The target is a DUF4176 domain-containing protein from Streptococcus: MSKLLPIGSVVQLKNGQVKIMIINRYPLYDNKGEIGYLDYSGCVYPFGMTDNQACFFNQEDIEKVWFEGYIDESEEKMLAKIEDKLSQIPYPKYSLADL

The starting nanobody, numbered sequentially along its chain: QVQLVETGGGLVQPGGSLRLSCTASGFTISEHHMNWVRQAPGKGLEWLSGISARSGKTYYVDSVKGRFTISRDNAKNTLYLQMNSLQPDDTAVYFCARPKSSDGTLLNAKYYWGQGTQVTVSS

All structures and binding changes described here are computed, and none has been confirmed by measurement.

Put simply, S55K is predicted to make this binder stick to the target less tightly. In the starting design, S55 in CDR2 forms a hydrogen bond with the target's E34. Lysine might seem a natural partner for glutamate, but the variant cannot be placed reliably on the target. A long, flexible side chain may be a poor replacement for a short hydroxyl already within reach. The starting design remains the running best.

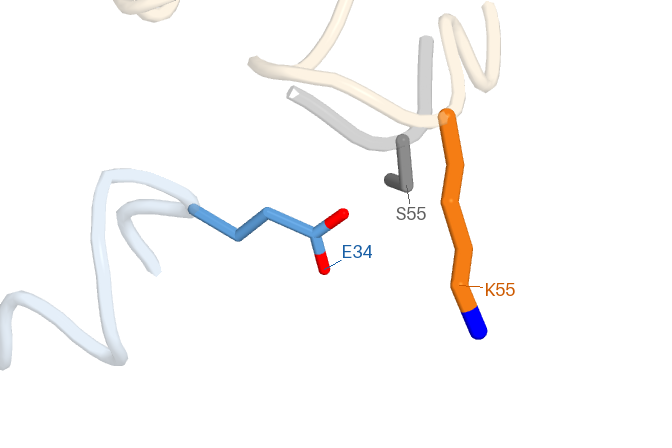
S55K beside target E34, with the old side chain in gray, the new one in orange and the target in blue. Here and below, any dashes link polar atoms that lie close in one sampled model; some don't hold up in repeat predictions, and the text doesn't count them.

The P99R variant is expected to lose much of its affinity for the target. P99 in CDR3 rests against the target's I35, whereas the arginine variant has no dependable binding mode. A compact, nonpolar ring suits an isoleucine neighbor and also restrains the loop, and a long, charged side chain probably sacrifices both advantages.

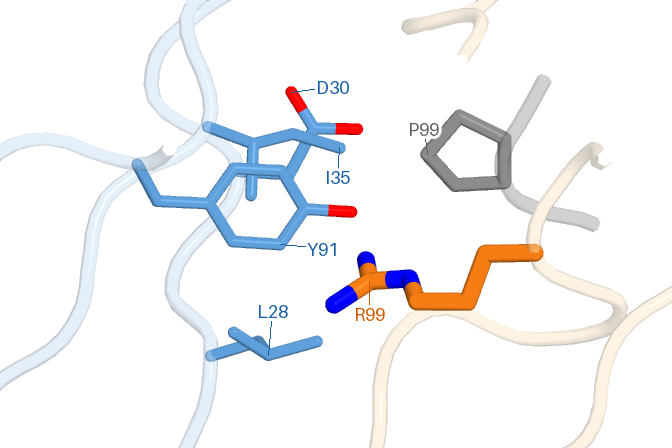
P99R with target residues L28, D30, I35 and Y91.

The L106F/L107F variant is predicted to bind more strongly. Both positions lie in CDR3. L106 touches the target's Y26, L28, Y37, I89 and Y91, while F106 concentrates on I89, P90 and Y91 and keeps the backbone hydrogen bond to Y26. At binder position 107, phenylalanine retains the target's I82 and K85 and trades M78 and K81 for Y26.

Elsewhere, the backbone of the binder's L45 gains a hydrogen bond to target K85, and binder Y59 and V61 now meet target Y91 and Q88, respectively. The broad aromatic rings may fit this largely nonpolar surface better, although this variant cannot separate their contributions. Both substitutions are carried forward in the new running best.

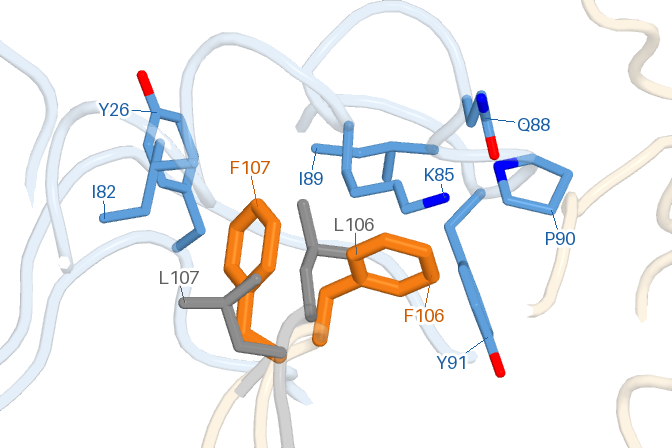
L106F/L107F with target residues Y26, I82, K85, Q88, I89, P90 and Y91.

Relative to the running best, S55T/P99L is predicted to be highly detrimental to binding. The binder's S55 now bonds to target E34 through both backbone and side chain, and its P99 still lies against target I35. With both replaced, no convincing complex emerges, and either substitution could be responsible.

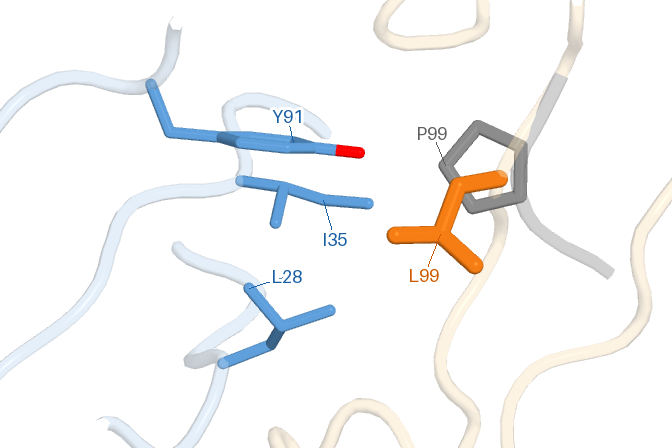
P99L from S55T/P99L, laid onto the earlier design's pose, with target L28, I35 and Y91.

When R54Y/S55T is introduced into the running best, modelled binding is greatly weakened. R54 in CDR2 only grazes the target's K32 and E34, while its neighbor S55 holds E34 by hydrogen bonds. The variant's position on the target is uncertain, so its new contacts cannot be read. Since it shares S55T with the previous variant, suspicion falls on the threonine.

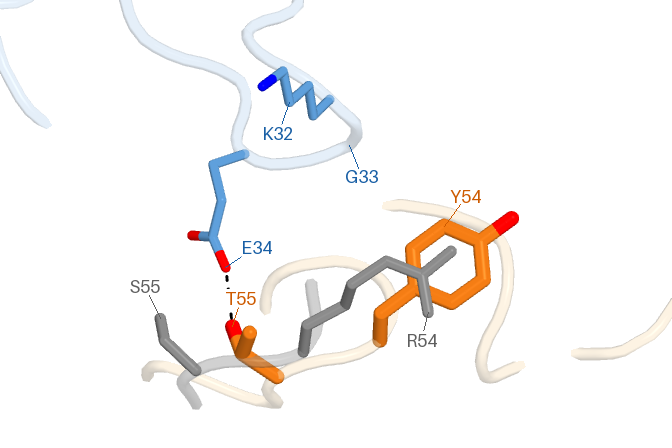
R54Y/S55T with target residues K32, G33 and E34.

In short, S102P is expected to make the binder stick far less tightly. S102 in CDR3 sits against the target's D30 and I35, and the proline variant finds no clear placement. Proline removes a backbone NH and restricts the chain's angles, which may distort the loop just before binder residues 104 and 106 pair with the target's backbone.

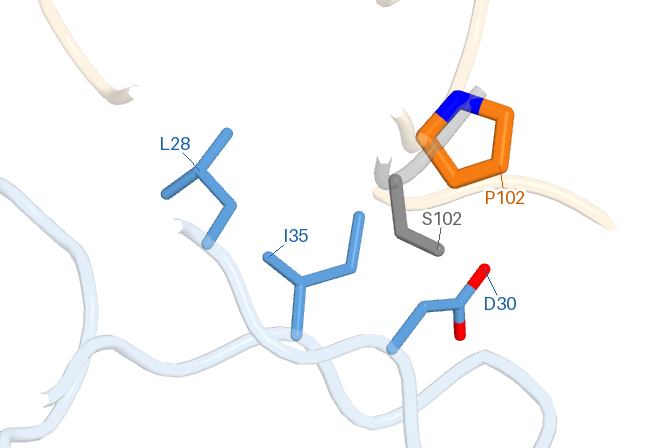
S102P with target residues L28, D30 and I35.

The R54Y variant is predicted to lose affinity for the target. Arginine's glancing contacts with target K32 and E34 give way to a tyrosine with no consistent partner. Such slight contacts explain little, though losing a positive charge near E34 may matter. The setback is smaller than with R54Y/S55T, suggesting that threonine adds a cost of its own.

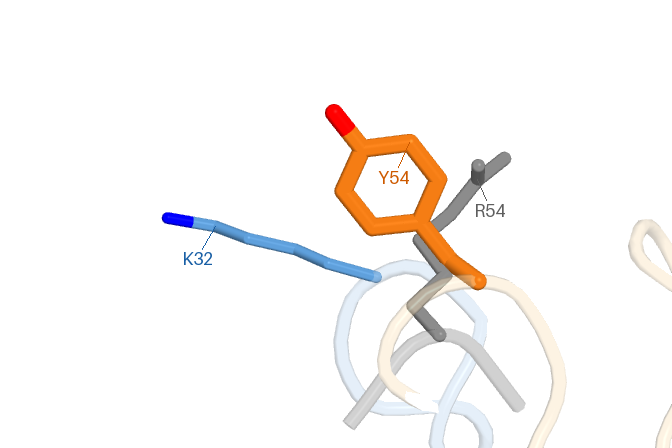
R54Y beside target K32.

The S55D variant is computed to bind much less strongly. Serine's hydroxyl can donate a hydrogen bond to the target's E34, whereas aspartate normally cannot, and it brings a like charge close to the glutamate. That mismatch plausibly explains why no well-defined complex is obtained.

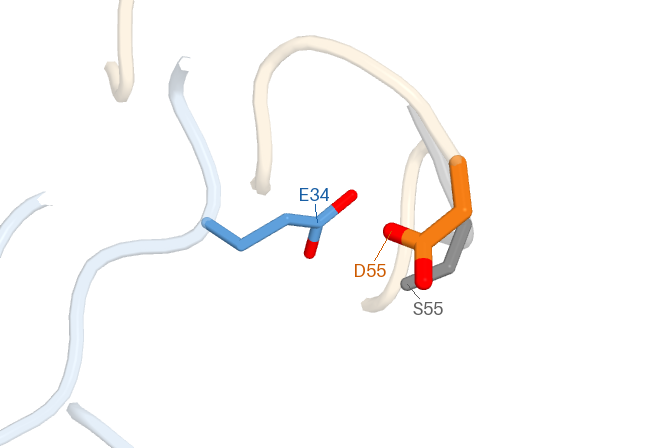
S55D beside target E34.

P99L alone is predicted to be very harmful to binding, relative to the running best. Leucine could in principle replace proline's nonpolar contact with target I35, yet the variant has no reliable bound arrangement. With both arginine and leucine faring badly, proline's small size or backbone restraint seems to count for more than hydrophobicity.

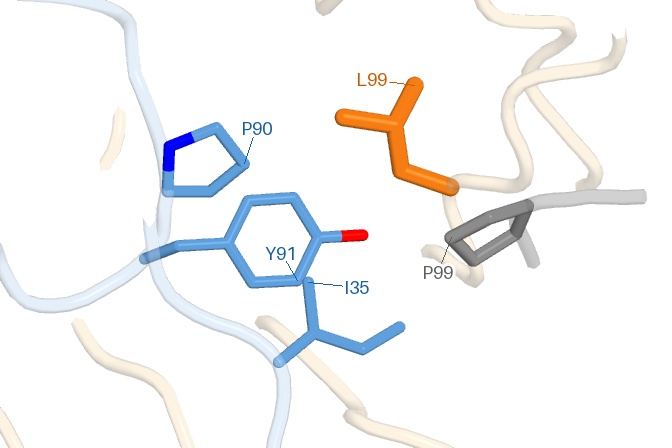
P99L with target residues I35, P90 and Y91.

When S55K/S102V is introduced into the running best, predicted binding is weakened. K55 only brushes the target's E34, giving up serine's hydrogen bonds, while V102 keeps target D30 and I35 and adds L28. The binder's R54 gains a hydrogen bond to the backbone of target K32, and its F106 reaches target L28 and K85. However, binder W47 no longer rests on target Q88, and binder T105 leaves target N24 and P27. The added contacts apparently do not repay the losses. This agrees with S55K alone, but leaves valine's own effect unresolved.

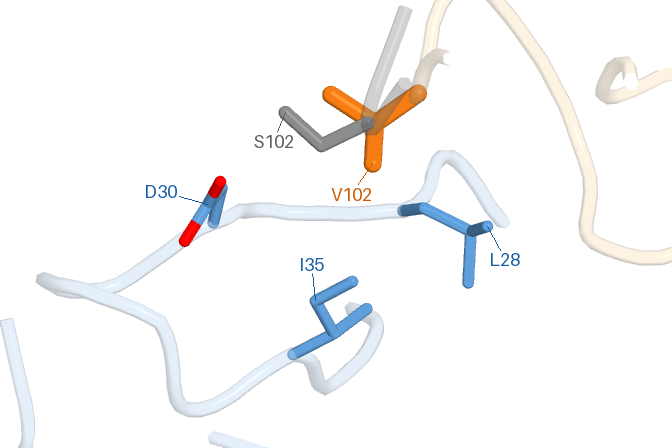
S102V from S55K/S102V, with target L28, D30 and I35.

Put simply, S55T by itself is predicted to make the binder hold the target far less tightly. Threonine keeps a hydroxyl like the one serine offers to target E34, but yields no trustworthy model of the complex. Its extra methyl group may crowd the site or shift the CDR2 backbone. Even a conservative substitution can be costly where hydrogen bonds demand precise geometry.

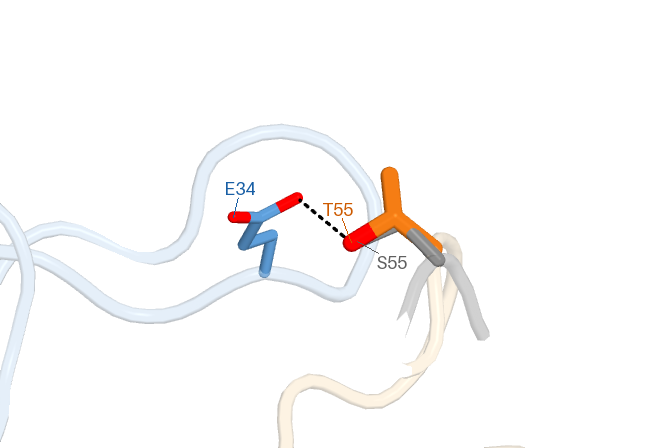
S55T beside target E34.

The Y59D variant is expected to lose a great deal of affinity. Y59 in CDR2 spreads across the target's P90, Y91 and P92, a run of rings well suited to an aromatic partner. Aspartate is short and charged, and probably cannot cover that surface. How this variant would sit on the target is unclear.

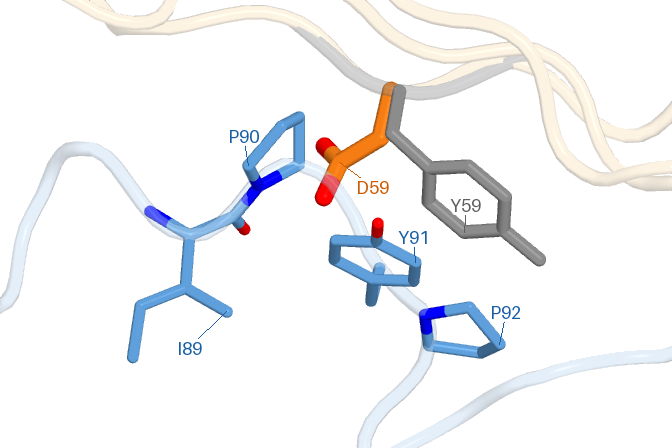
Y59D, laid onto the earlier design's pose, with target I89, P90, Y91 and P92.

The F106M variant is modelled as binding much less strongly. The binder's F106 presses against target I89, P90 and Y91 while its backbone pairs with that of target Y26. Methionine is also hydrophobic, but gives no settled binding mode. Its slender, flexible chain may fill the site less well than a ring or the original branched leucine.

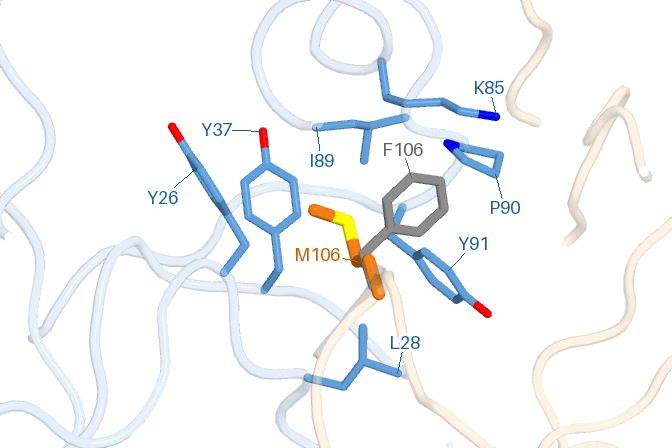
F106M with target residues Y26, L28, Y37, K85, I89, P90 and Y91.

Compared with the running best, P99I is predicted to be strongly detrimental to binding. Proline's contact with target I35 gives way to a complex too uncertain to interpret. Isoleucine thus behaves like leucine and arginine, supporting the inference that this part of CDR3 depends on proline's particular shape.

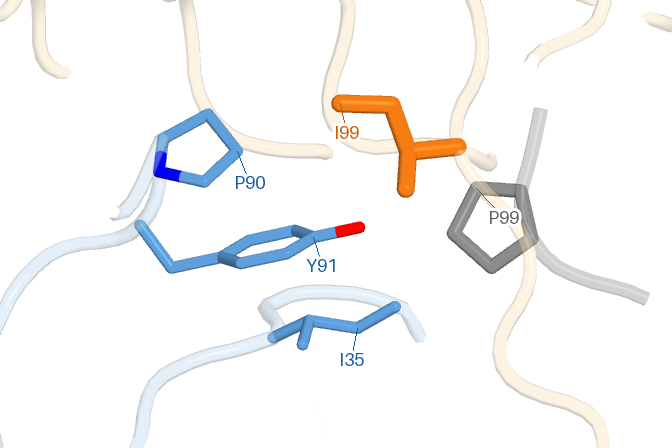
P99I with target residues I35, P90 and Y91.

When N35V is introduced into the running best, predicted binding is greatly improved. The binder's N35, in CDR1, forms a hydrogen bond with target Y91. Valine gives that up and nestles against target P90, while the binder's F107 gains contact with target M78. A polar group must shed water to enter an interface, so its hydrogen bond may bring little net benefit, and a small nonpolar side chain seems better suited to the proline ring. N35V joins L106F/L107F in the running best.

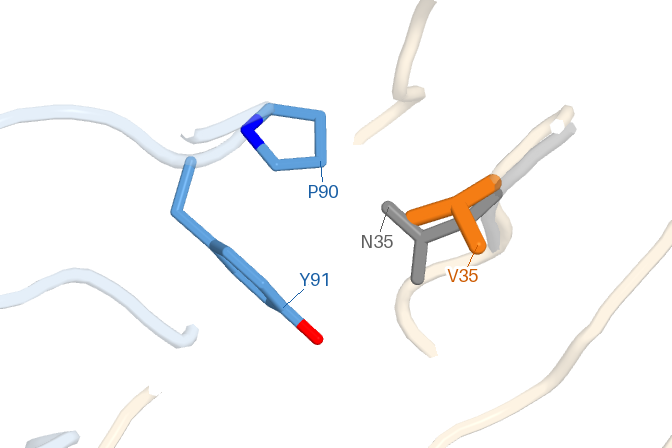
N35V with target residues P90 and Y91.

In plain terms, S52R/Y111F is expected to make the binder stick much less tightly. S52 in CDR2 lightly touches target E34, and Y111 in CDR3 forms a hydrogen bond with target Y91. Arginine adds considerable bulk, and phenylalanine removes the hydroxyl that presumably makes that bond. The variant has no credible placement, and the effects of the two substitutions cannot be separated.

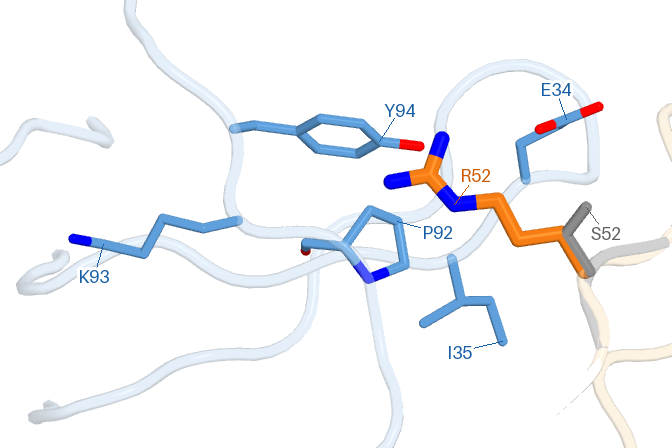
S52R from S52R/Y111F, laid onto the earlier design's pose, with target E34, I35, P92, K93 and Y94.

The Y59L variant is predicted to suffer a large loss of affinity. Leucine keeps tyrosine's contacts with target Y91 and P92 but no longer reaches P90. The binder's T105 also loses target R25, and its F107 loses target M78. Together with Y59D, this suggests that the position needs the breadth of tyrosine, which a smaller side chain does not supply even when nonpolar.

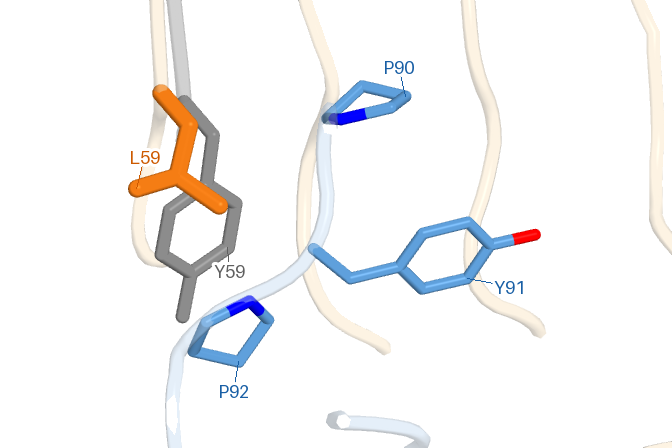
Y59L with target residues P90, Y91 and P92.

The F107L variant is computed to bind far less strongly. F107 spans the target's Y26, M78, I82 and K85. The restored leucine keeps I82 and K85 and picks up K81, but loses Y26 and M78, and the binder's S102 parts from target I35. This reversal isolates one half of L106F/L107F and supports the value of F107 in the running best, perhaps because the ring bridges the target's helix and its Y26 loop. The separate contribution of L106F remains unknown.

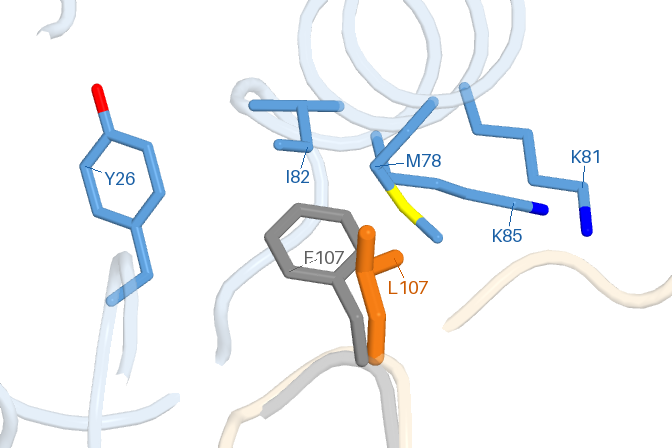
F107L with target residues Y26, M78, K81, I82 and K85.

The best design overall carries N35V/L106F/L107F, has a confidently modelled interface and is predicted to bind far better than the starting nanobody: QVQLVETGGGLVQPGGSLRLSCTASGFTISEHHMVWVRQAPGKGLEWLSGISARSGKTYYVDSVKGRFTISRDNAKNTLYLQMNSLQPDDTAVYFCARPKSSDGTFFNAKYYWGQGTQVTVSS

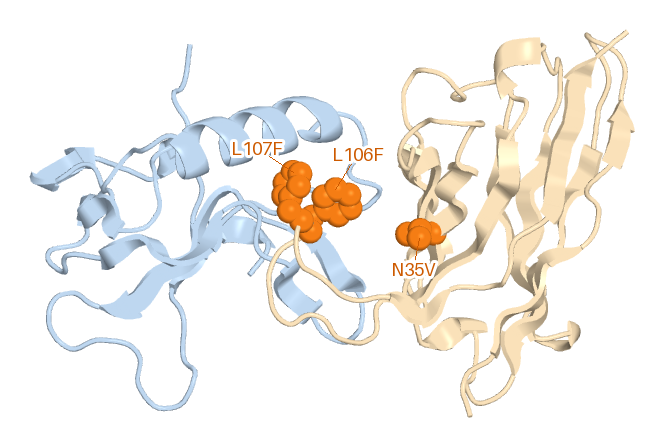
The whole final complex, with the target in pale blue, the binder in pale orange and the N35V/L106F/L107F side chains as orange spheres.

The predictions favor a binder that covers two neighboring target surfaces with well-fitted, largely nonpolar side chains. Around target I89 to P92, they favor a small hydrophobic valine at binder position 35 and a broad tyrosine at 59, with phenylalanine preferred to methionine at 106. Between target Y26 and the helix bearing M78, I82 and K85, they favor an aromatic ring at binder position 107.

Hydrogen bonds surround these patches in the final model. The binder's S55 holds target E34, and the backbones of its G104 and F106 pair with target L28 and Y26. Binder H33 and Y111 bond to target P90 and Y91, and framework residues L45 and W47 to target K85 and Q88, although none of these four binder positions is varied alone.

The predictions also favor keeping the binder's serine at 55, proline at 99 and arginine at 54. They disfavor longer, branched or charged replacements at 55, bulkier residues at 99, proline at 102, and smaller nonaromatic side chains at 59 or 107.